Interviewer: The target is the HicB-like antitoxin of toxin-antitoxin system domain-containing protein from Desulfovibrionaceae.

Target sequence: MKRPYPAILHTDDGTSYGVTIPDLPGCFTSGDTLDQALAAVQEAVEACLFDAGEAPQASPATDVLGMAEAEGGLLAFVEVDLSFLDQNLG

Starting antibody Fv, numbered sequentially along each chain: VH: QVQLQESGPGLVKPSETLSLTCTVSGYSISSNYAWGWIRQPPGKGLEWIGSIFHKSFKSYNPSLKTRVTISVDTSKNQFSLKLSSVTAADTAVYYCARSEFGTDVAEKDYRLVIDIWGQGTMVTVSS VL: QSALTQPPSASGSPGQSVTISCTGTSSDVRLGKNVSWYQQHPGKAPKLMIYEVSKRPSGVPDRFSGSKSGNTASLTVSGLQAEDEADYYCSSPKNLFRPVFGGGTKLTVL

Modelled complex:
């Protein structure tokens, strides 16, 4: 089961990049390039939802767009594979 | 438990570079936290300098940004501060710190909380 | 100059309650759900006392409480003890990556 989440792409000066997923509090990835930060998203989501019984629904993009604009970030969508939640037996 | 300890020279000459290291014990610096520096001039308040978030994302206080570099050495479980071109105004106690951080779309808000502080080290800028 | 305004001092007698305020200045910083408070004794590092407006870390006595109304957060110290004499700083993020501190309040126990 795959679900797209709105995400925010961050950089302070173009030498490092971060990705937040506001529907998944505490989920954050980083890298020296945007591709590196994005490649780490699935692992970060699995760590963030380790003890969760279910994943939050994705918010409308307009709710996240306002947060992205306030932070000077860029709105994006990341696809997350949620099938690991069926295997999370604790 | 998790401990942070600052180390470095306590006296720095004007125009030189202030260099400090924070050694993290009891926890991996590669974890999903922020690792940062805060300073406090004698008798004054707290001023955030900058932080590294997770492994490599950096954010700096805009008033210091042109002079600040923060870096991580994962093999030593350390992070460091360099502040170039120092003056007497940079005399302060320097703290390293760990912060939790996250977003909350439902509340349209951000969480950024310093949960662990180092003991602090005094750095004096003087001829 | 801080984007969060605190009174420079506060005082109370042992056993009384004291409230310290923290107000976001106008357009730059608004207080959200995530206000934290730090206690600092002279010569010591700050210590987290309150996070997320009103939550206490383990080991912090319940006589320390926090609240928020509008753009003002409050730290209340009830049942004042001599050891509560310290500086207190509020903090709130300006954005996810930038903490902002108040100017600090010196609490004196009379």
């Amino acid at each position: 089961m795959k679900r797209p989440y709105p995400a925010i792409l961050h950089t302070d000066d173009g030498t490092s990049y971060g990705v937040t997923i506001p529907d998944l509090p505490g989920c954050f990835t980083s890298g020296d390039t945007l591709d590196q930060a994005l490649a780490a998203v699935q692992e970060a989501v699995e760590a963030c939802l380790f003890d969760a019984g279910e994943a939050p629904q994705a918010s409308p993009a307009t709710d996240v767009l306002g947060m992205a604009e306030a932070e000077g970030g860029l709105l994006a969508f990341v696809e997350v594979d949620l099938s690991f939640l069926d295997q999370n037996l604790g | 438990q998790v401990q942070l300890q600052e180390s470095g020279p306590g006296l720095v000459k004007p125009s030189e570079t202030l260099s400090l290291t924070c050694t993290v014990s009891g926890y991996s610096i590669s974890s999903n936290y922020a690792w940062g520096w805060i300073r406090q001039p004698p008798g004054k308040g707290l001023e955030w300098i900058g932080s590294i978030f997770h492994k490599s994302f950096k954010s700096y206080n805009p008033s210091l940004k042109t002079r600040v570099t923060i870096s991580v050495d994962t093999s030593k479980n350390q992070f460091s501060l360099k502040l170039s071109s120092v003056t007497a105004a940079d005399t302060a106690v320097y703290y390293c710190a760990r912060s939790e951080f996250g977003t909350d779309v439902a509340e349209k808000d951000y969480r950024l909380v310093i949960d662990i502080w180092g003991q602090g080290t005094m750095v004096t800028v003087s001829s | 100059q801080s984007a969060l305004t605190q009174p420079p001092s506060a005082s109370g007698s042992p056993g009384q309650s004291v409230t310290i305020s923290c107000t976001g200045t106008s357009s730059d910083v608004r207080l959200g759900k995530n206000v934290s408070w730090y206690q600092q004794h002279p010569g010591k590092a700050p210590k987290l006392m309150i996070y997320e407006v009103s939550k206490r870390p383990s080991g912090v006595p319940d006589r320390f409480s926090g609240s928020k109304s509008g753009n003002t957060a409050s730290l209340t110290v009830s049942g004042l003890q001599a050891e509560d004499e310290a500086d207190y700083y509020c903090s709130s993020p300006k954005n996810l990556f930038r903490p902002v501190f108040g100017g600090g309040t010196k609490l004196t126990v009379l």

Designer: Every structure and outcome discussed here is computed rather than measured.

Interviewer: What does heavy H54→F + light L96→P do?

Designer: It underperforms badly in silico, with no reliable binding pose. In the parent sequence, heavy H54 rests against target F28, and the backbone of light L96 hydrogen-bonds to target E71. Proline lacks a backbone NH and could disrupt that bond, though either change may be responsible.

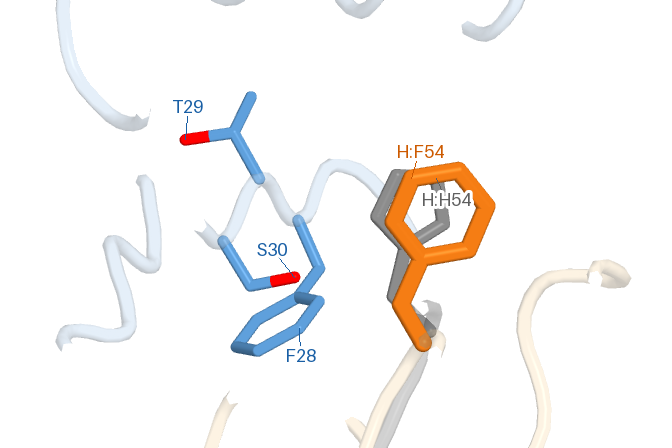
Heavy H54→F near target F28, T29 and S30, with the old side chain gray, the new one orange and target residues blue. Here and below, any dashes link polar atoms that lie close in one sampled model; the text goes by what most predictions agree on, which may be fewer bonds.

Interviewer: And heavy F101→D + T103→V, in CDR-H3?

Designer: Predicted binding is sharply reduced, and the pose becomes uncertain. Heavy F101 ordinarily packs against target F28, and heavy T103 against target T20 and P22. Aspartate probably suits that aromatic neighbor poorly, while valine removes a hydroxyl.

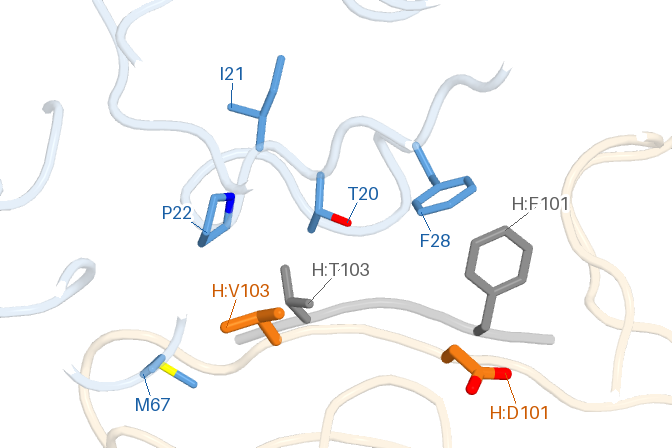
Heavy F101→D + T103→V near target T20, P22 and F28.

Interviewer: How about heavy N32→R + T103→I?

Designer: This variant is far inferior by the score and has no dependable pose. Heavy N32 in CDR-H1 hydrogen-bonds to the backbone of target G26, which a long arginine may be unable to do. Isoleucine also makes heavy 103 bulkier and nonpolar.

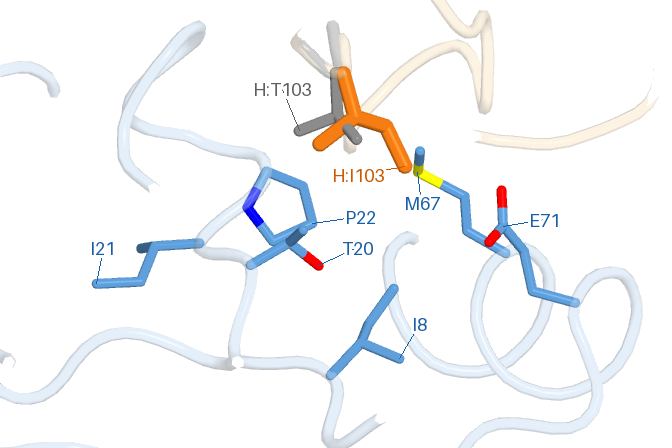
Heavy T103→I, overlaid on the parent sequence's pose, near target T20, P22 and E71.

Interviewer: What about heavy H54→S + T103→L + light F97→S?

Designer: They are expected to hurt greatly, again leaving the pose unresolved. The serines remove rings that touch target F28 and, for light F97, target H10 too. Every hydrophobic replacement at heavy 103 so far accompanies a large loss, but never alone.

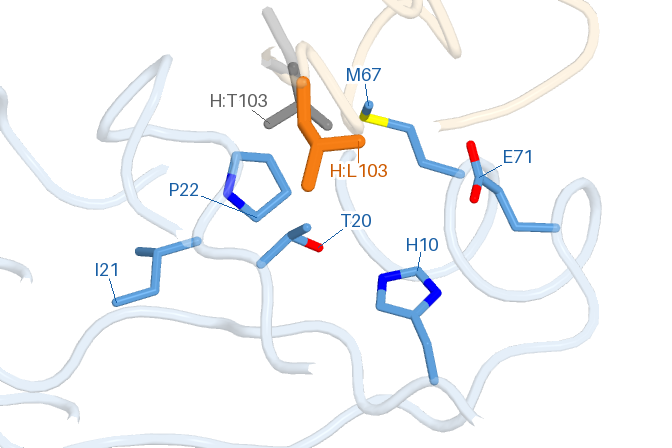
Heavy T103→L, overlaid on the parent sequence's pose, near target T20, P22 and M67.

Interviewer: Next is heavy D104→H + Y110→F + light L96→I.

Designer: Predicted binding is essentially unchanged. Heavy F110 still lies against target helix residues M67 and E71, but loses the tyrosine's hydrogen bonds to them. Light I96 keeps the backbone bond to E71 and adds packing there, perhaps compensating. Heavy 104 stays peripheral.

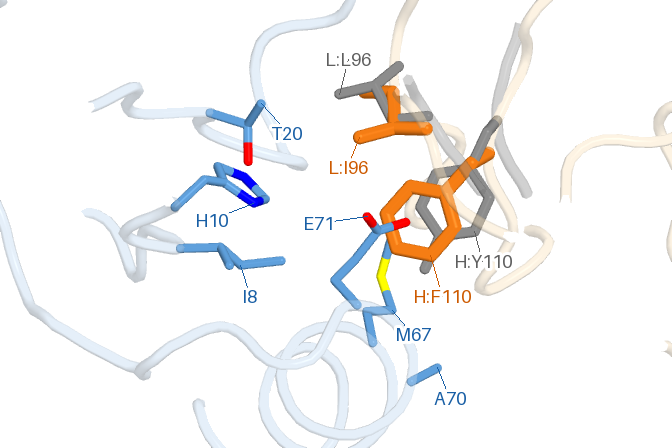
Heavy Y110→F + light L96→I near target M67, A70 and E71.

Interviewer: What happens with heavy F101→W + light F97→T?

Designer: The pair is predicted to diminish binding severely, and no trustworthy pose emerges. Both original phenylalanines touch target F28. Tryptophan may crowd that aromatic cluster, while threonine may leave a gap.

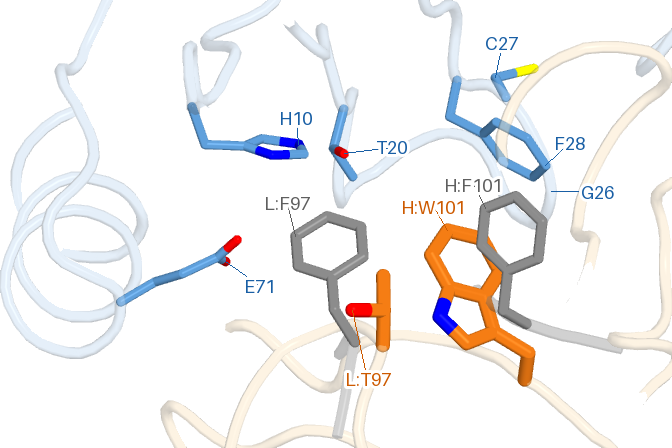
Heavy F101→W + light F97→T near target H10 and F28.

Interviewer: And heavy K55→S + D109→V?

Designer: That variant underperforms in silico. Heavy K55 only grazes target S30, and heavy D109 target M67; neither replacement keeps a steady contact. Nearby, heavy S56 loses a hydrogen bond to S30, though it gains packing there and a bond to target D32. The cost may be indirect.

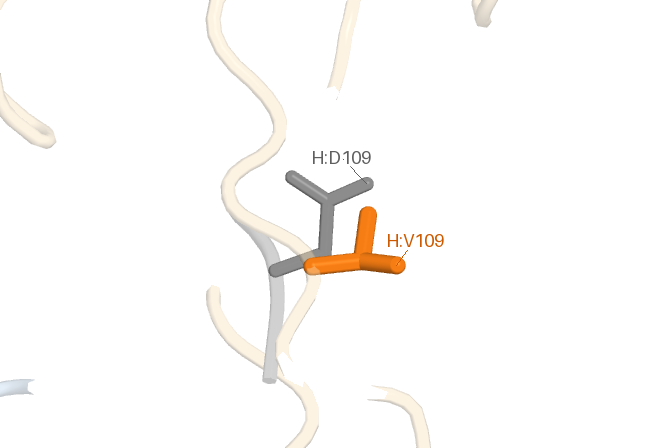
Heavy D109→V, with no target residue close enough to draw.

Interviewer: How does heavy A106→R + Y110→F + light L96→I fare?

Designer: Predicted binding is improved, and this becomes the parent sequence. Light I96 again adds packing on target E71, which heavy F110 also touches, and heavy D104 now meets target P25. The earlier neutral variant shares two of these changes, so adding R106 or keeping D104 seems to matter. Heavy R106 makes no steady contact, though the acidic target might favor its charge.

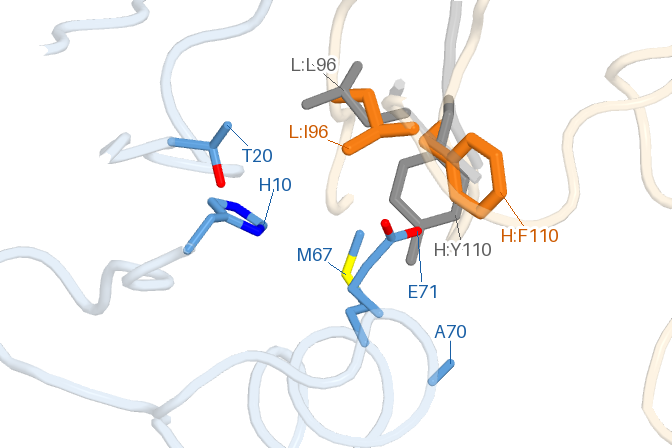
Heavy Y110→F + light L96→I near target H10, M67 and E71.

Interviewer: From there, heavy R106→Y + light F97→N?

Designer: By the score it is far inferior, without a credible pose. Since heavy R106 has no stable partner, the likelier cause is losing the light F97 ring against target H10 and F28.

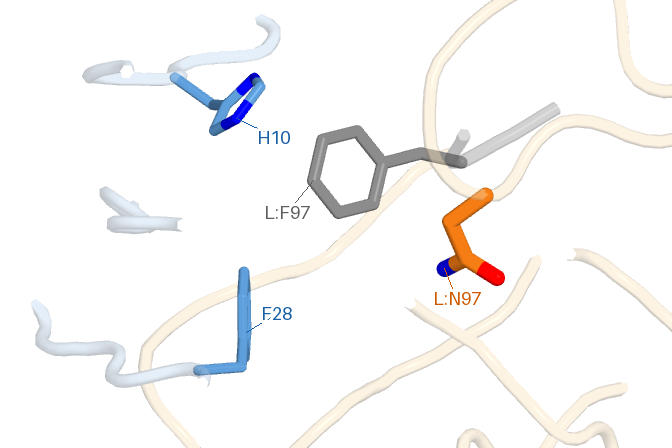
Light F97→N, overlaid on the parent sequence's pose, near target H10 and F28.

Interviewer: What about heavy K55→S + F110→Y?

Designer: Predicted binding is reduced. Heavy 110 packs against target E71 either way. Heavy S56, however, loses hydrogen bonds to target S30 and the G31 backbone. Both K55→S variants disturb S56, suggesting that the lysine helps position this stretch of CDR-H2.

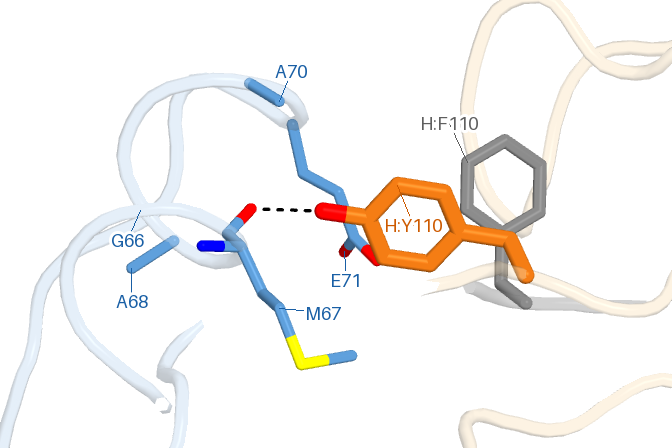
Heavy F110→Y near target M67, A70 and E71.

Interviewer: And heavy F57→Y + Y60→L + T103→S?

Designer: The combination outperforms the parent sequence in silico and replaces it. In CDR-H2, heavy Y57 keeps the ring's broad contact with target H10, T11, S16, Y17, G18 and F28, and adds a hydrogen bond to the target D12 backbone. Heavy S103 shifts its packing from target P22 to T20 and hydrogen-bonds to target E71, while light I96 loses its backbone bond there. Heavy 60 still only brushes D12. The new hydrogen bonds plausibly explain the gain.

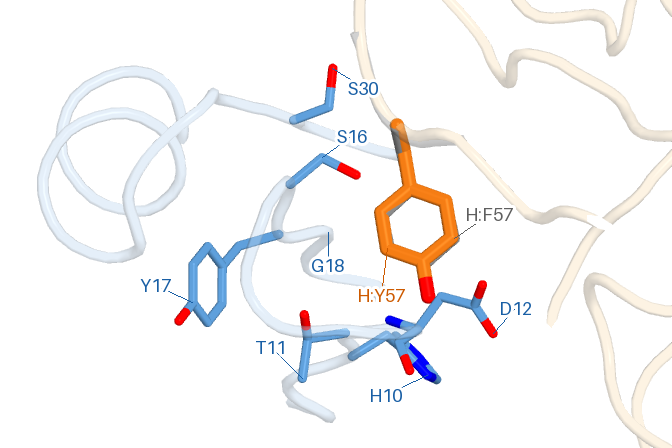
Heavy F57→Y near target H10, D12 and Y17.

Interviewer: What comes of heavy Y57→F + F110→Y + light I96→K?

Designer: Together they are expected to hurt. Light K96 gains a salt bridge to target E71 and a hydrogen bond to target T20, but heavy 57 loses its bond to target D12, and heavy S103 leaves T20. Heavy 110 stays on E71. The new charge pair apparently cannot offset the losses.

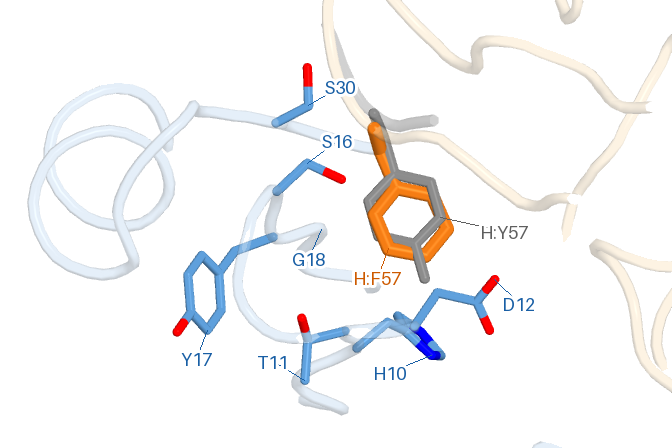
Heavy Y57→F near target H10, D12 and Y17.

Interviewer: How about heavy H54→G + F110→Y?

Designer: This pair is predicted to boost binding and is carried forward. Heavy Y110 now packs against target A70 as well as E71, while heavy G54 gives up most contact with target F28. F110→Y also appears in losing variants, so glycine may contribute, perhaps by easing the CDR-H2 turn. The contacts alone don't settle it.

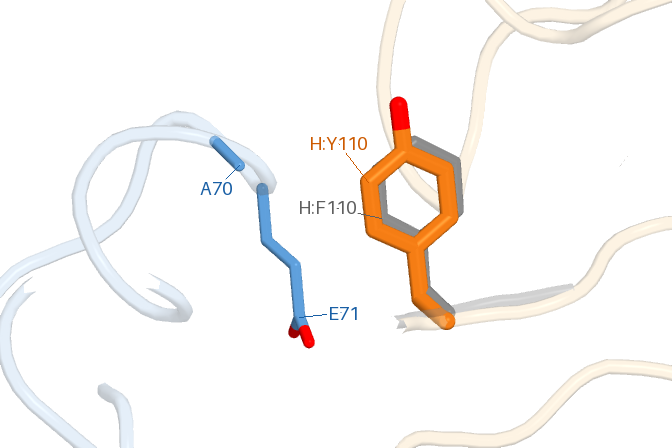
Heavy F110→Y near target A70 and E71.

Interviewer: And heavy S59→A + S103→T + Y110→W?

Designer: Predicted binding falls steeply. Heavy W110 reaches target I8 and M67 but leaves A70. Heavy T103 hydrogen-bonds to the target P22 backbone instead of E71. Heavy V105 loses its backbone bond to P22 and its packing on M67, and heavy D104 leaves target P25. With heavy 59 still peripheral, the added bulk probably displaces CDR-H3.

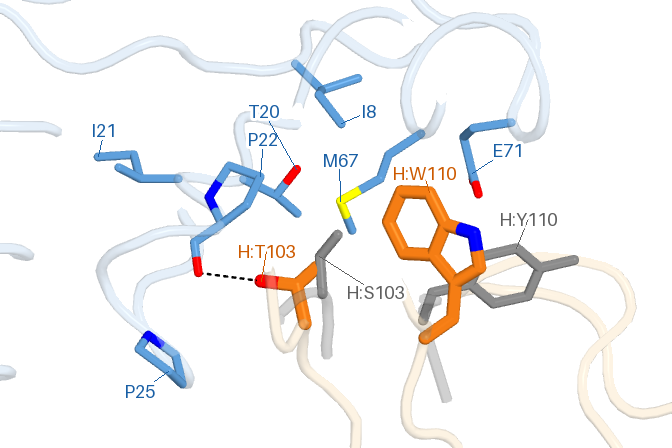
Heavy S103→T + Y110→W near target I8, P22, M67 and E71.

Interviewer: What about heavy R106→I + D109→W + light F97→L?

Designer: It underperforms heavily in silico, with no convincing pose. The heavy positions have little target contact to lose, although large hydrophobic residues could reshape their loop. Leucine may be unable to replace the flat light F97 ring against target H10 and F28.

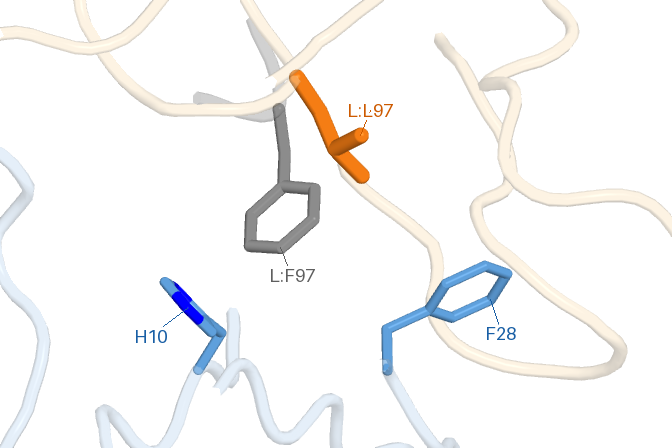
Light F97→L near target H10 and F28.

Interviewer: Which design is best overall?

Designer: The one carrying heavy H54→G + F57→Y + Y60→L + T103→S + A106→R + light L96→I, with heavy 110 back to tyrosine. It is far superior to the start by the score, and its modelled interface is confident.

Its sequence: VH: QVQLQESGPGLVKPSETLSLTCTVSGYSISSNYAWGWIRQPPGKGLEWIGSIFGKSYKSLNPSLKTRVTISVDTSKNQFSLKLSSVTAADTAVYYCARSEFGSDVREKDYRLVIDIWGQGTMVTVSS VL: QSALTQPPSASGSPGQSVTISCTGTSSDVRLGKNVSWYQQHPGKAPKLMIYEVSKRPSGVPDRFSGSKSGNTASLTVSGLQAEDEADYYCSSPKNIFRPVFGGGTKLTVL

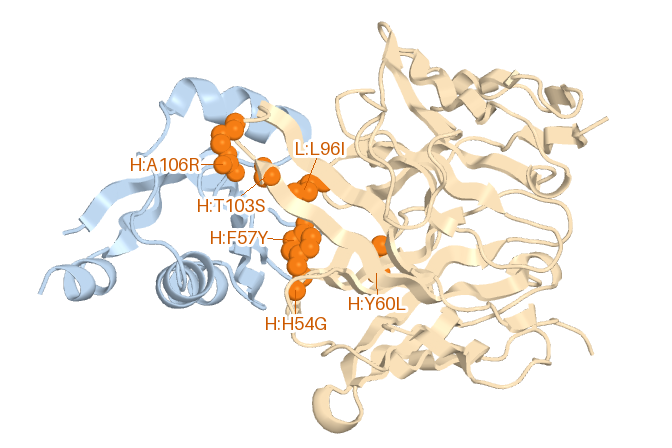
The whole final complex, with the target pale blue, the binder pale orange and side chains that differ from the start as orange spheres.

Interviewer: So what does this target want from a binder?

Designer: The predictions favor aromatic rings around the target's strand residues H10 and F28: heavy F53, Y57 and F101, and light F97. Heavy Y57 also offers a hydroxyl to the target D12 backbone. Alongside, heavy S56 bonds to target S30 and G31, the heavy K58 backbone bonds to target S16, and framework heavy K65 pairs with target D12 and D13.

Toward the target's P22 loop and helix, they favor a small polar serine at heavy 103, valine at heavy 105, and moderate bulk against target E71 from heavy Y110 and light I96. Heavy G54 and R106 accompany gains for less clear reasons.

They disfavor replacing light F97 or heavy F101, hydrophobic residues at heavy 103, serine at heavy 55, tryptophan at heavy 110, and proline or lysine at light 96. Because changes always come in groups, each of these preferences is an inference.